# Editing a nanobody against a putative SirA-like protein

The target is a bacterial putative SirA-like protein: MTAQTLDVIGLKCPLPILRAKKALAQMQADEVLTVLATDHGAPDDFAAFCRQTGHVLLESSVREDGVFQLVVKHK

The starting binder is a 117-residue nanobody: QLQLVESGGGLVQAGGSLRLSCTASGSTVVMGWFRQGPGKEREFVASIFTSDSMTYYVDSVKGRFTISRDNAKNTLYLQMNSLKSEDTAVYYCAAVTSVDDDEYQHWGKGTRVTVSS

The predicted pose of the binder on its target:
Amino acid sequence: MTAQTLDVIGLKCPLPILRAKKALAQMQADEVLTVLATDHGAPDDFAAFCRQTGHVLLESSVREDGVFQLVVKHK
Amino acid sequence: QLQLVESGGGLVQAGGSLRLSCTASGSTVVMGWFRQGPGKEREFVASIFTSDSMTYYVDSVKGRFTISRDNAKNTLYLQMNSLKSEDTAVYYCAAVTSVDDDEYQHWGKGTRVTVSS
């Protein structure tokens, strides 16, 4: 199982999704991408993204420093 | 140089509708609408991906505004329904041309929308 981290702290909608699309396109099935974001819309955006693409949103949480952590498993 | 030209702004009564247009002179990966109300900072309104037409909206406009794009005309639209006075702003078309950009790099000059009660 290969895990990658994508730092999109500071990026505004929909740039976190744009970067995640790029990263996932270079990944294999069942690999995991951890996304770090601060845009307040990111949790909802990633939920919608995973529903539409078939990727699996394994985690949507907020760290104690306020950074959203979104864990996406490639389909 | 990417050019973005907005049109369609105007004066409308609360509850009314307007459609904004933005024509782009070149290729984009994301297009979107931002707005700036009196005394406020510019805020995100809606965006659309060029490749798959996925759309994203700020919560305050969901169900009232629809973003769309005509690929043949390279034109972005924003259909604004059920307008409220808080929607009064200058609306800006914006674009991202590279997946590596950290922000919207291309902006139109804006088109003014005034919603009167």

The target site centers on a hydrophobic patch, where loop residues C13 and P14 lead into a helix bearing L15, I17 and L18. That helix also presents the basic R19, K21 and K22, while another helical stretch contributes D45, A48, F49 and Q52. Numbering is sequential along each chain and follows no antibody scheme.

All structures and effects on binding here are computed predictions, with nothing measured. Each design is compared with the parent sequence, the best so far, and its edits carry forward only if it does better.

## S51->D/Y56->F

Binder S51, in CDR2, grazes target K21, while nearby Y56 rests against target C13, P14, I17 and D45. Carrying both edits, the binder forms a predicted interaction stronger than that of the starting sequence, and this design becomes the parent.

D51 makes a salt bridge with target K21, F56 keeps the tyrosine's partners, and binder M54 reaches target A48. Either the charge pair or the loss of the hydroxyl could help; this design cannot separate them.

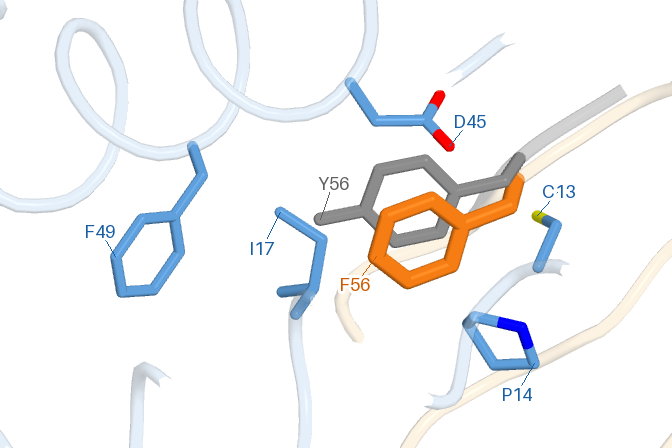
Y56->F, with the old side chain gray, the new one orange, and target C13, P14, I17, D45 and F49 blue. The close-ups each come from a single predicted structure, whose polar contacts are dashed; the text follows the consensus of the predictions, so the two can differ.

## D101->A

Binder D101, in CDR3, hydrogen-bonds to target R19 through its backbone. With alanine in place, predicted binding is about the same as for the parent sequence. The bond survives, as it needs no particular side chain, although binder D102 loses touch with target L11.

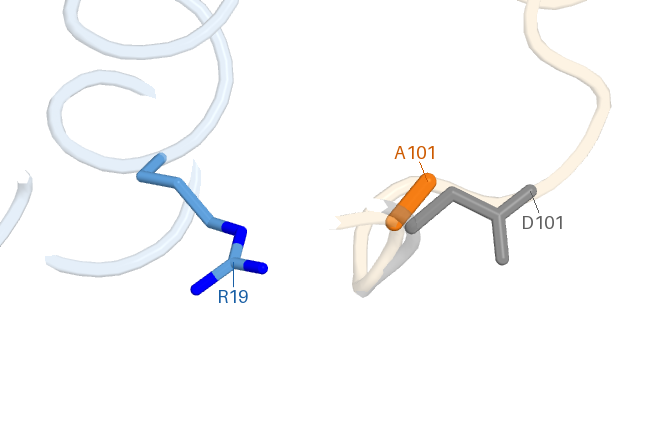
D101->A beside target R19.

## D100->E

Binder D100 makes a backbone hydrogen bond to target R19 and a salt bridge with target K22. Lengthening it to glutamate is predicted to be neutral for binding. Both interactions persist, suggesting that the flexible lysine accommodates either acid.

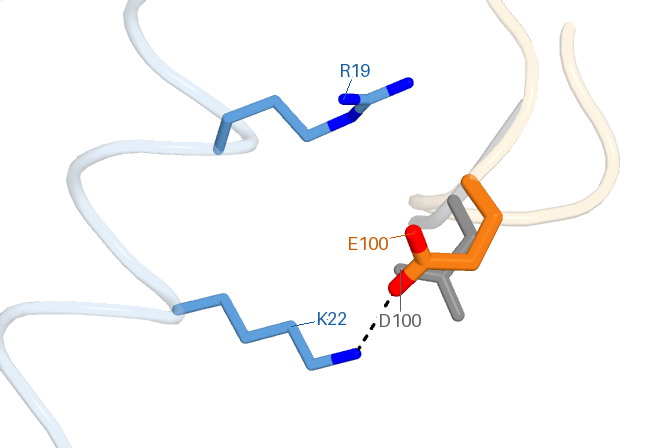
D100->E with target R19 and K22.

## V29->I

Binder V29, in CDR1, only brushes target L18. Carrying isoleucine, the binder forms a modelled interaction that matches the parent's. I29 now packs against that leucine, but the added contact brings no evident benefit.

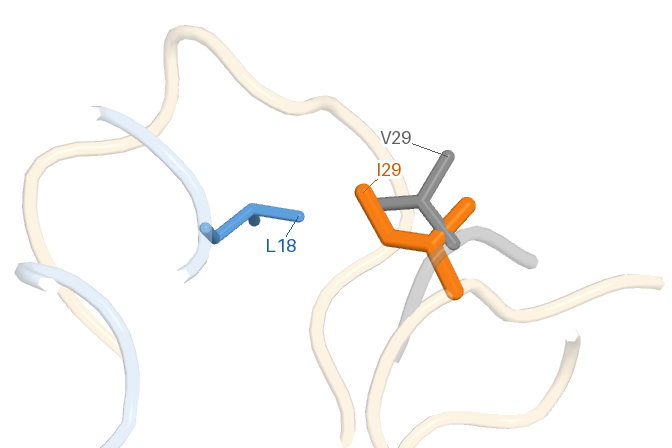
V29->I beside target L18.

## S47->P

Binder S47 lies in the strand before CDR2, against target P14. With proline in place, predicted binding is weaker than for the parent sequence.

P47 retains the contact, but its surroundings shift: among other changes, binder F44 gains target P14 while binder V30 loses it. Proline's constrained backbone and missing amide hydrogen probably suit the strand poorly.

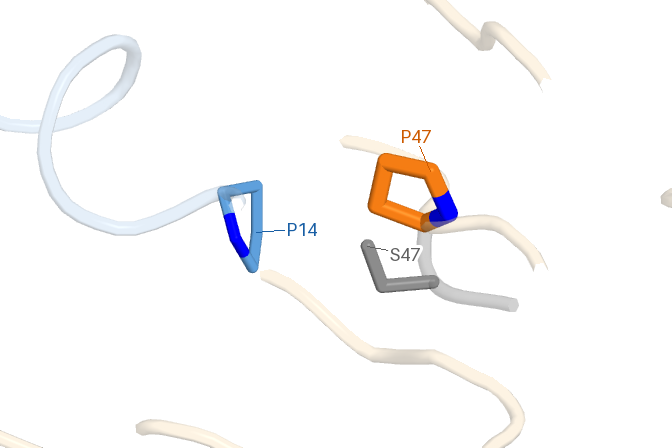
S47->P beside target P14.

## Y104->R

Binder Y104, in CDR3, lays its ring against target P14. Changing it to arginine is predicted to stabilize binding, and the edit joins the parent sequence.

R104 itself finds no lasting partner. Instead, binder E103 forms a salt bridge with target R19, and binder V29 and V96 meet target L18. Binder F56 loses target C13 and P14, and binder M54 loses target A48. The benefit seems to come indirectly, from a resettled interface.

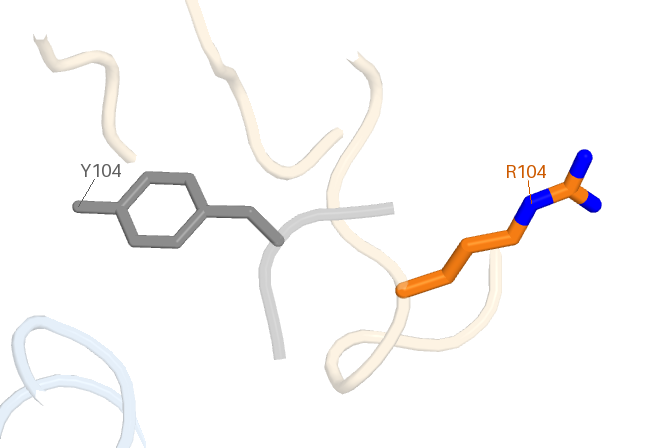
Y104->R, with the old binder laid onto the new pose and no target residue near enough to draw.

## F56->V

Binder F56 now touches target I17 and D45. Carrying valine here, the binder is predicted to interact more weakly than the parent. V56 reaches only D45, and although binder M54 picks up target I17, it apparently cannot replace the ring's broad surface.

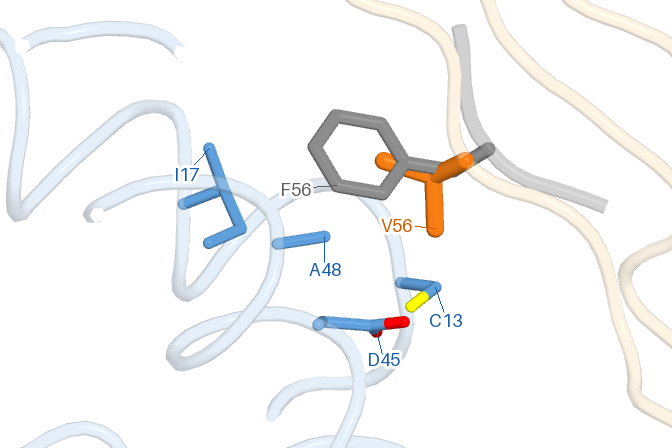
F56->V among target C13, I17, D45 and A48.

## F56->W/D102->Q

Binder F56 sits against target I17 and D45, while binder D102 skims target L15, L18 and K22. With both edits in place, predicted binding is far weaker than for the parent sequence.

W56 keeps both partners, and Q102 has no stable contact. Binder F49 loses target P14, though binder V99 gains target L18 and K22. The bulkier ring, the loss of an acid near a basic helix, or both could be responsible.

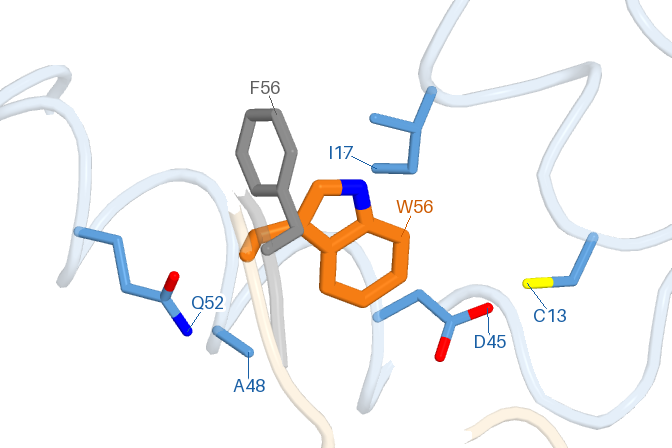
F56->W, with the old binder superposed on the new pose, among target C13, I17, D45, A48 and Q52.

## E103->W

Binder E103 lies against target R19 and forms a salt bridge with it. Tryptophan here is predicted to be strongly destabilizing for binding. W103 packs against target P14 and L15, and binder V30 gains target L18, but these nonpolar contacts apparently cannot repay the lost charge pair.

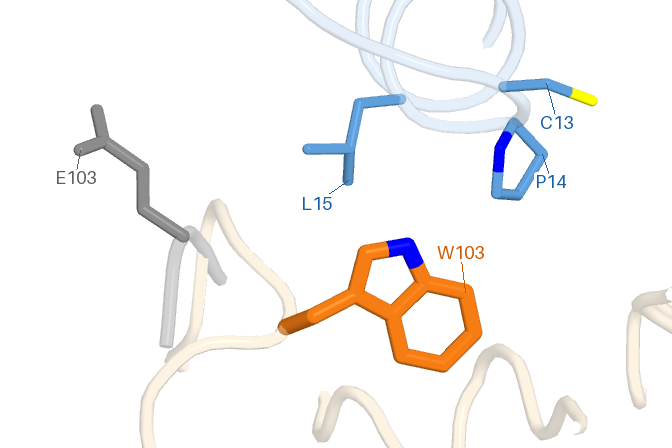
E103->W, with the old binder overlaid on the new pose, near target C13, P14 and L15.

## Q105->D

Binder Q105, late in CDR3, makes glancing contact with target P14. Carrying aspartate, the binder forms a weaker predicted interaction than the parent. D105 has no consistent partner, and binder V99 gains target K22. These contacts do not explain the decline.

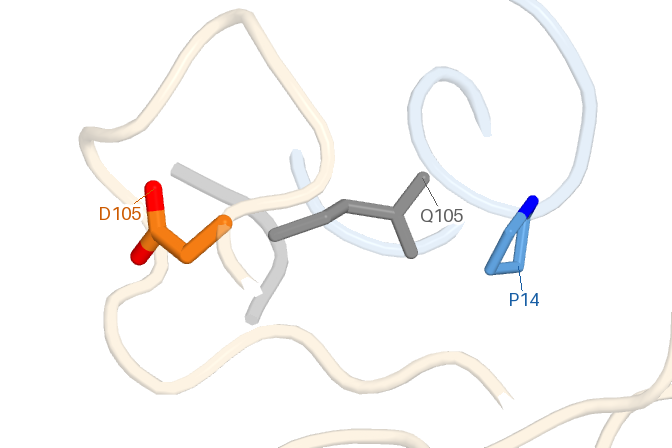
Q105->D near target P14.

## R104->F

Binder R104 has no settled contact with the target. With phenylalanine in place, predicted binding is stronger than for the parent sequence, so F104 is carried forward.

A ring again covers target P14, and binder F56 recovers target C13 and P14. Binder V30 replaces V29 and V96 against target L18, and binder E103 loses its salt bridge. Enclosing the proline with nonpolar rings plausibly outweighs those losses.

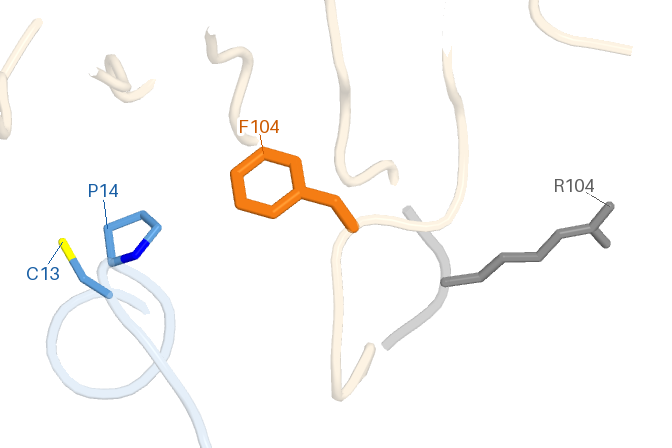
R104->F, with the old binder laid onto the new pose, beside target C13 and P14.

## V99->Q/D101->Y

Binder V99 packs against target L18 and K22, and both it and binder D101 make backbone hydrogen bonds to target R19. Together, the edits are predicted to destabilize binding severely.

Y101 takes over the packing, Q99 holds no steady contact, and both backbone bonds disappear. Binder D100 also loses its bonds to target R19 and K22. CDR3 seems to lose its alignment along the helix, though neither edit can be blamed alone.

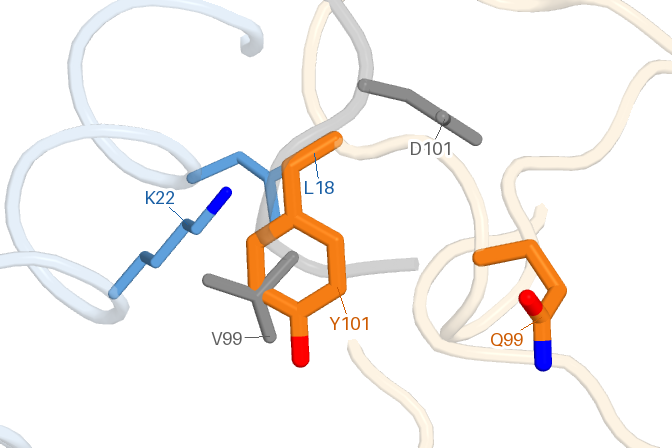
V99->Q/D101->Y, with the old binder superposed on the new pose, beside target L18 and K22.

## V30->A

Binder V30 spans target P14 and L18. Carrying alanine, the binder forms a weaker modelled interaction than the parent. A30 holds neither contact, presumably because a single methyl group is too short to reach.

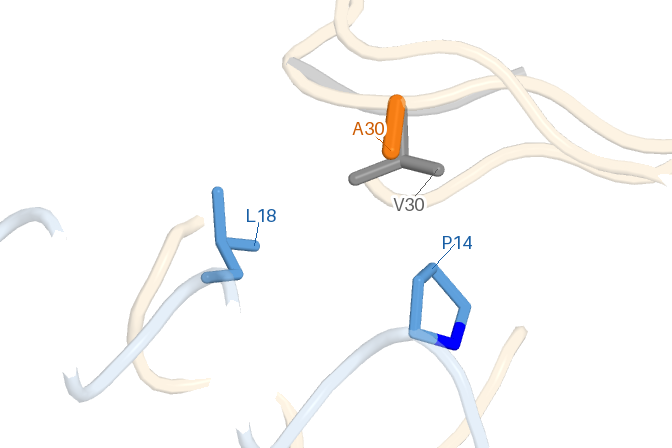
V30->A with target P14 and L18.

## F49->I

Binder F49, in CDR2, covers target P14, I17, L18 and K21. With isoleucine in place, predicted binding is weaker than for the parent sequence. I49 retains only P14, suggesting that the position needs the ring's reach as well as its hydrophobicity.

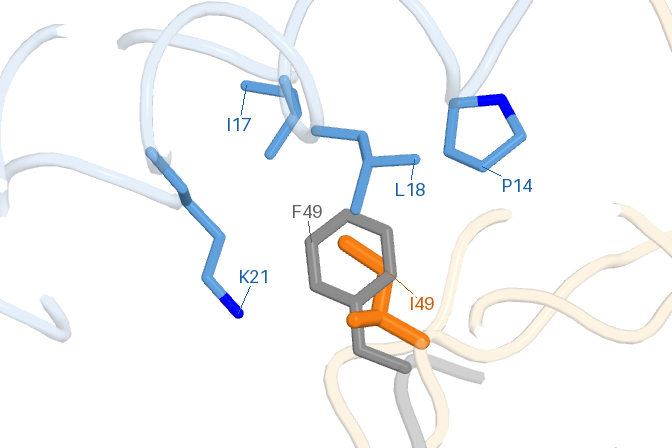
Binder F49->I facing target P14, I17, L18 and K21.

## D51->W

Binder D51 pairs its charge with target K21. The change to tryptophan is computed to be strongly destabilizing for binding. W51 lies against target L18 and K21 but cannot form the salt bridge, which appears to matter more here than added surface.

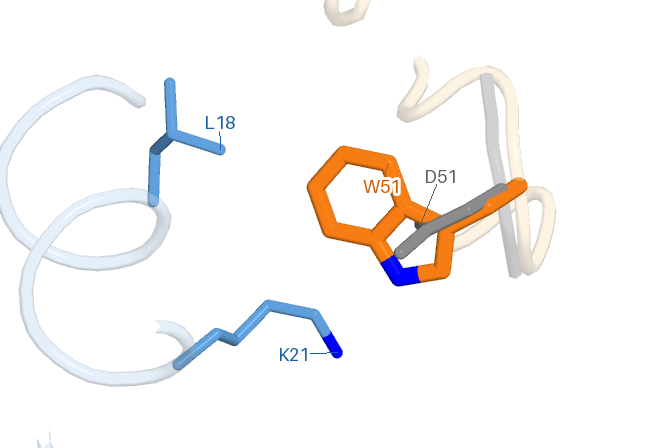
D51->W beside target L18 and K21.

## M54->D

Binder M54, in CDR2, rests on target F49 and Q52. Carrying aspartate, the binder forms a far weaker predicted interaction than the parent.

D54 keeps target Q52 and gains a salt bridge with target K21, but loses target F49, while binder F56 slips off target P14. Stripping water from a carboxylate in this partly nonpolar spot probably costs more than the bridge returns.

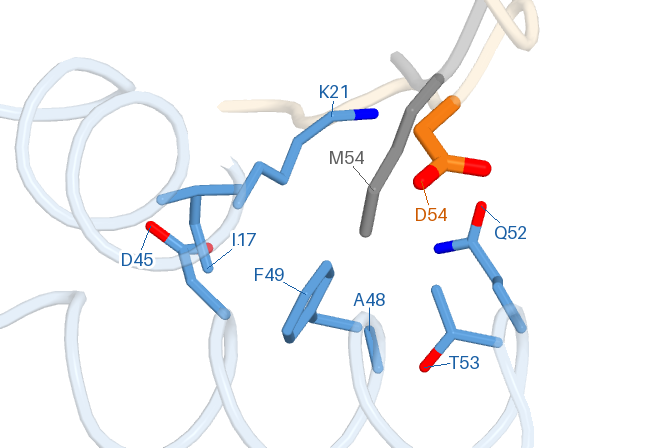
M54->D amid target I17, K21, F49, Q52 and their neighbors.

## M54->K

Binder M54, packed against target F49 and Q52, now becomes lysine. With this edit in place, predicted binding is weaker than for the parent sequence. K54 hydrogen-bonds to target Q52 but gives up the packing. Since both charges fare worse, methionine's nonpolar character is the likely advantage.

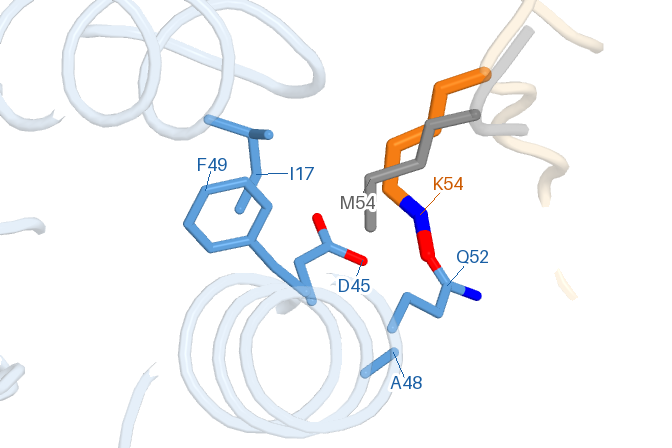
M54->K among target I17, D45, A48, F49 and Q52.

## F104->W

Binder F104 sits against target P14. Enlarging it to tryptophan is predicted to destabilize binding greatly. W104 keeps that contact and adds a hydrogen bond to the backbone of target C13, so the contacts leave the loss unexplained. The larger ring may be harder to accommodate.

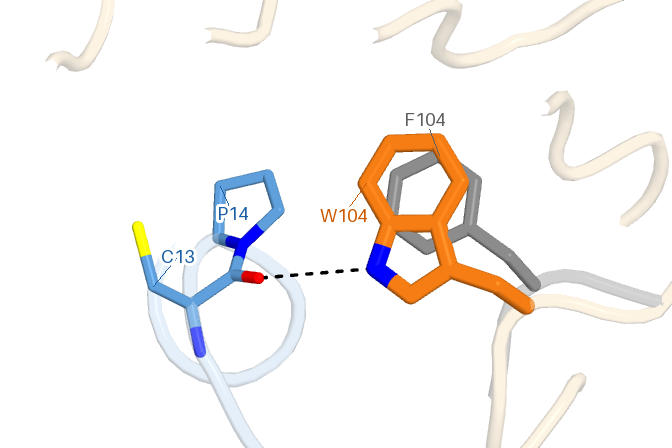
F104->W beside target C13 and P14.

## F56->Y

Binder F56 contacts target C13, P14, I17 and D45. Carrying the original tyrosine again, the binder forms a far weaker predicted interaction than the parent.

Y56 keeps only I17 and D45. This edit isolates the hydroxyl, which in this background probably displaces the ring from the target loop or is costly to bury.

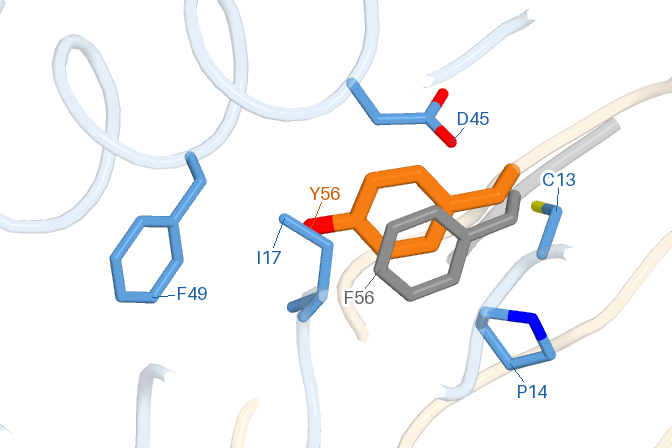
F56->Y among target C13, P14, I17, D45 and F49.

## The resulting design and what the target wants

The best design carries S51->D/Y56->F/Y104->F and is predicted to bind far better than the start, with a confidently modelled interface.

Its sequence is: QLQLVESGGGLVQAGGSLRLSCTASGSTVVMGWFRQGPGKEREFVASIFTDDSMTFYVDSVKGRFTISRDNAKNTLYLQMNSLKSEDTAVYYCAAVTSVDDDEFQHWGKGTRVTVSS

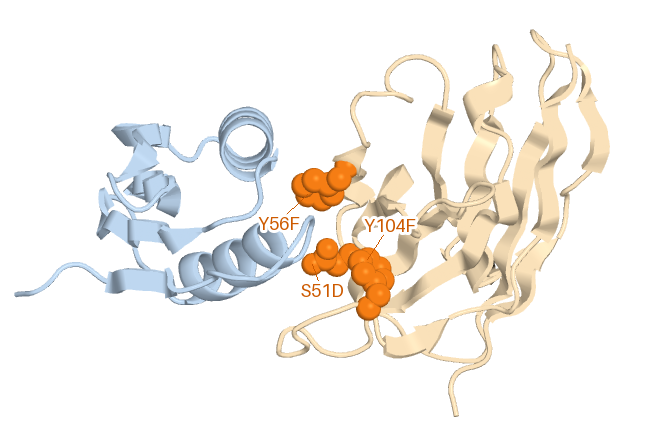
The final complex, with the target pale blue, the binder pale orange, and side chains that differ from the start as orange spheres.

The predictions favor a nonpolar cradle around target P14 and its neighbors C13, I17 and L18. Binder positions 49, 56 and 104 do best with phenylalanine among the residues tried, supported by binder V30, F44 and S47. Binder position 54 favors a nonpolar chain such as methionine against target F49 and Q52.

Along the basic helix, the favored binder places D51 and D52 at target K21, an acid at position 100 against target K22, and D102 at target R19. Binder V99 packs against target L18 and K22, while the backbone of binder residues 99 to 101 holds target R19.

The predictions argue against shrinking binder positions 30, 49 or 56, charging position 54, or introducing proline at 47, tyrosine at 56, aspartate at 105, or tryptophan at 51, 103 or 104. Several of these edits add contacts and still lower predicted binding, so judge each new contact against whatever it displaces.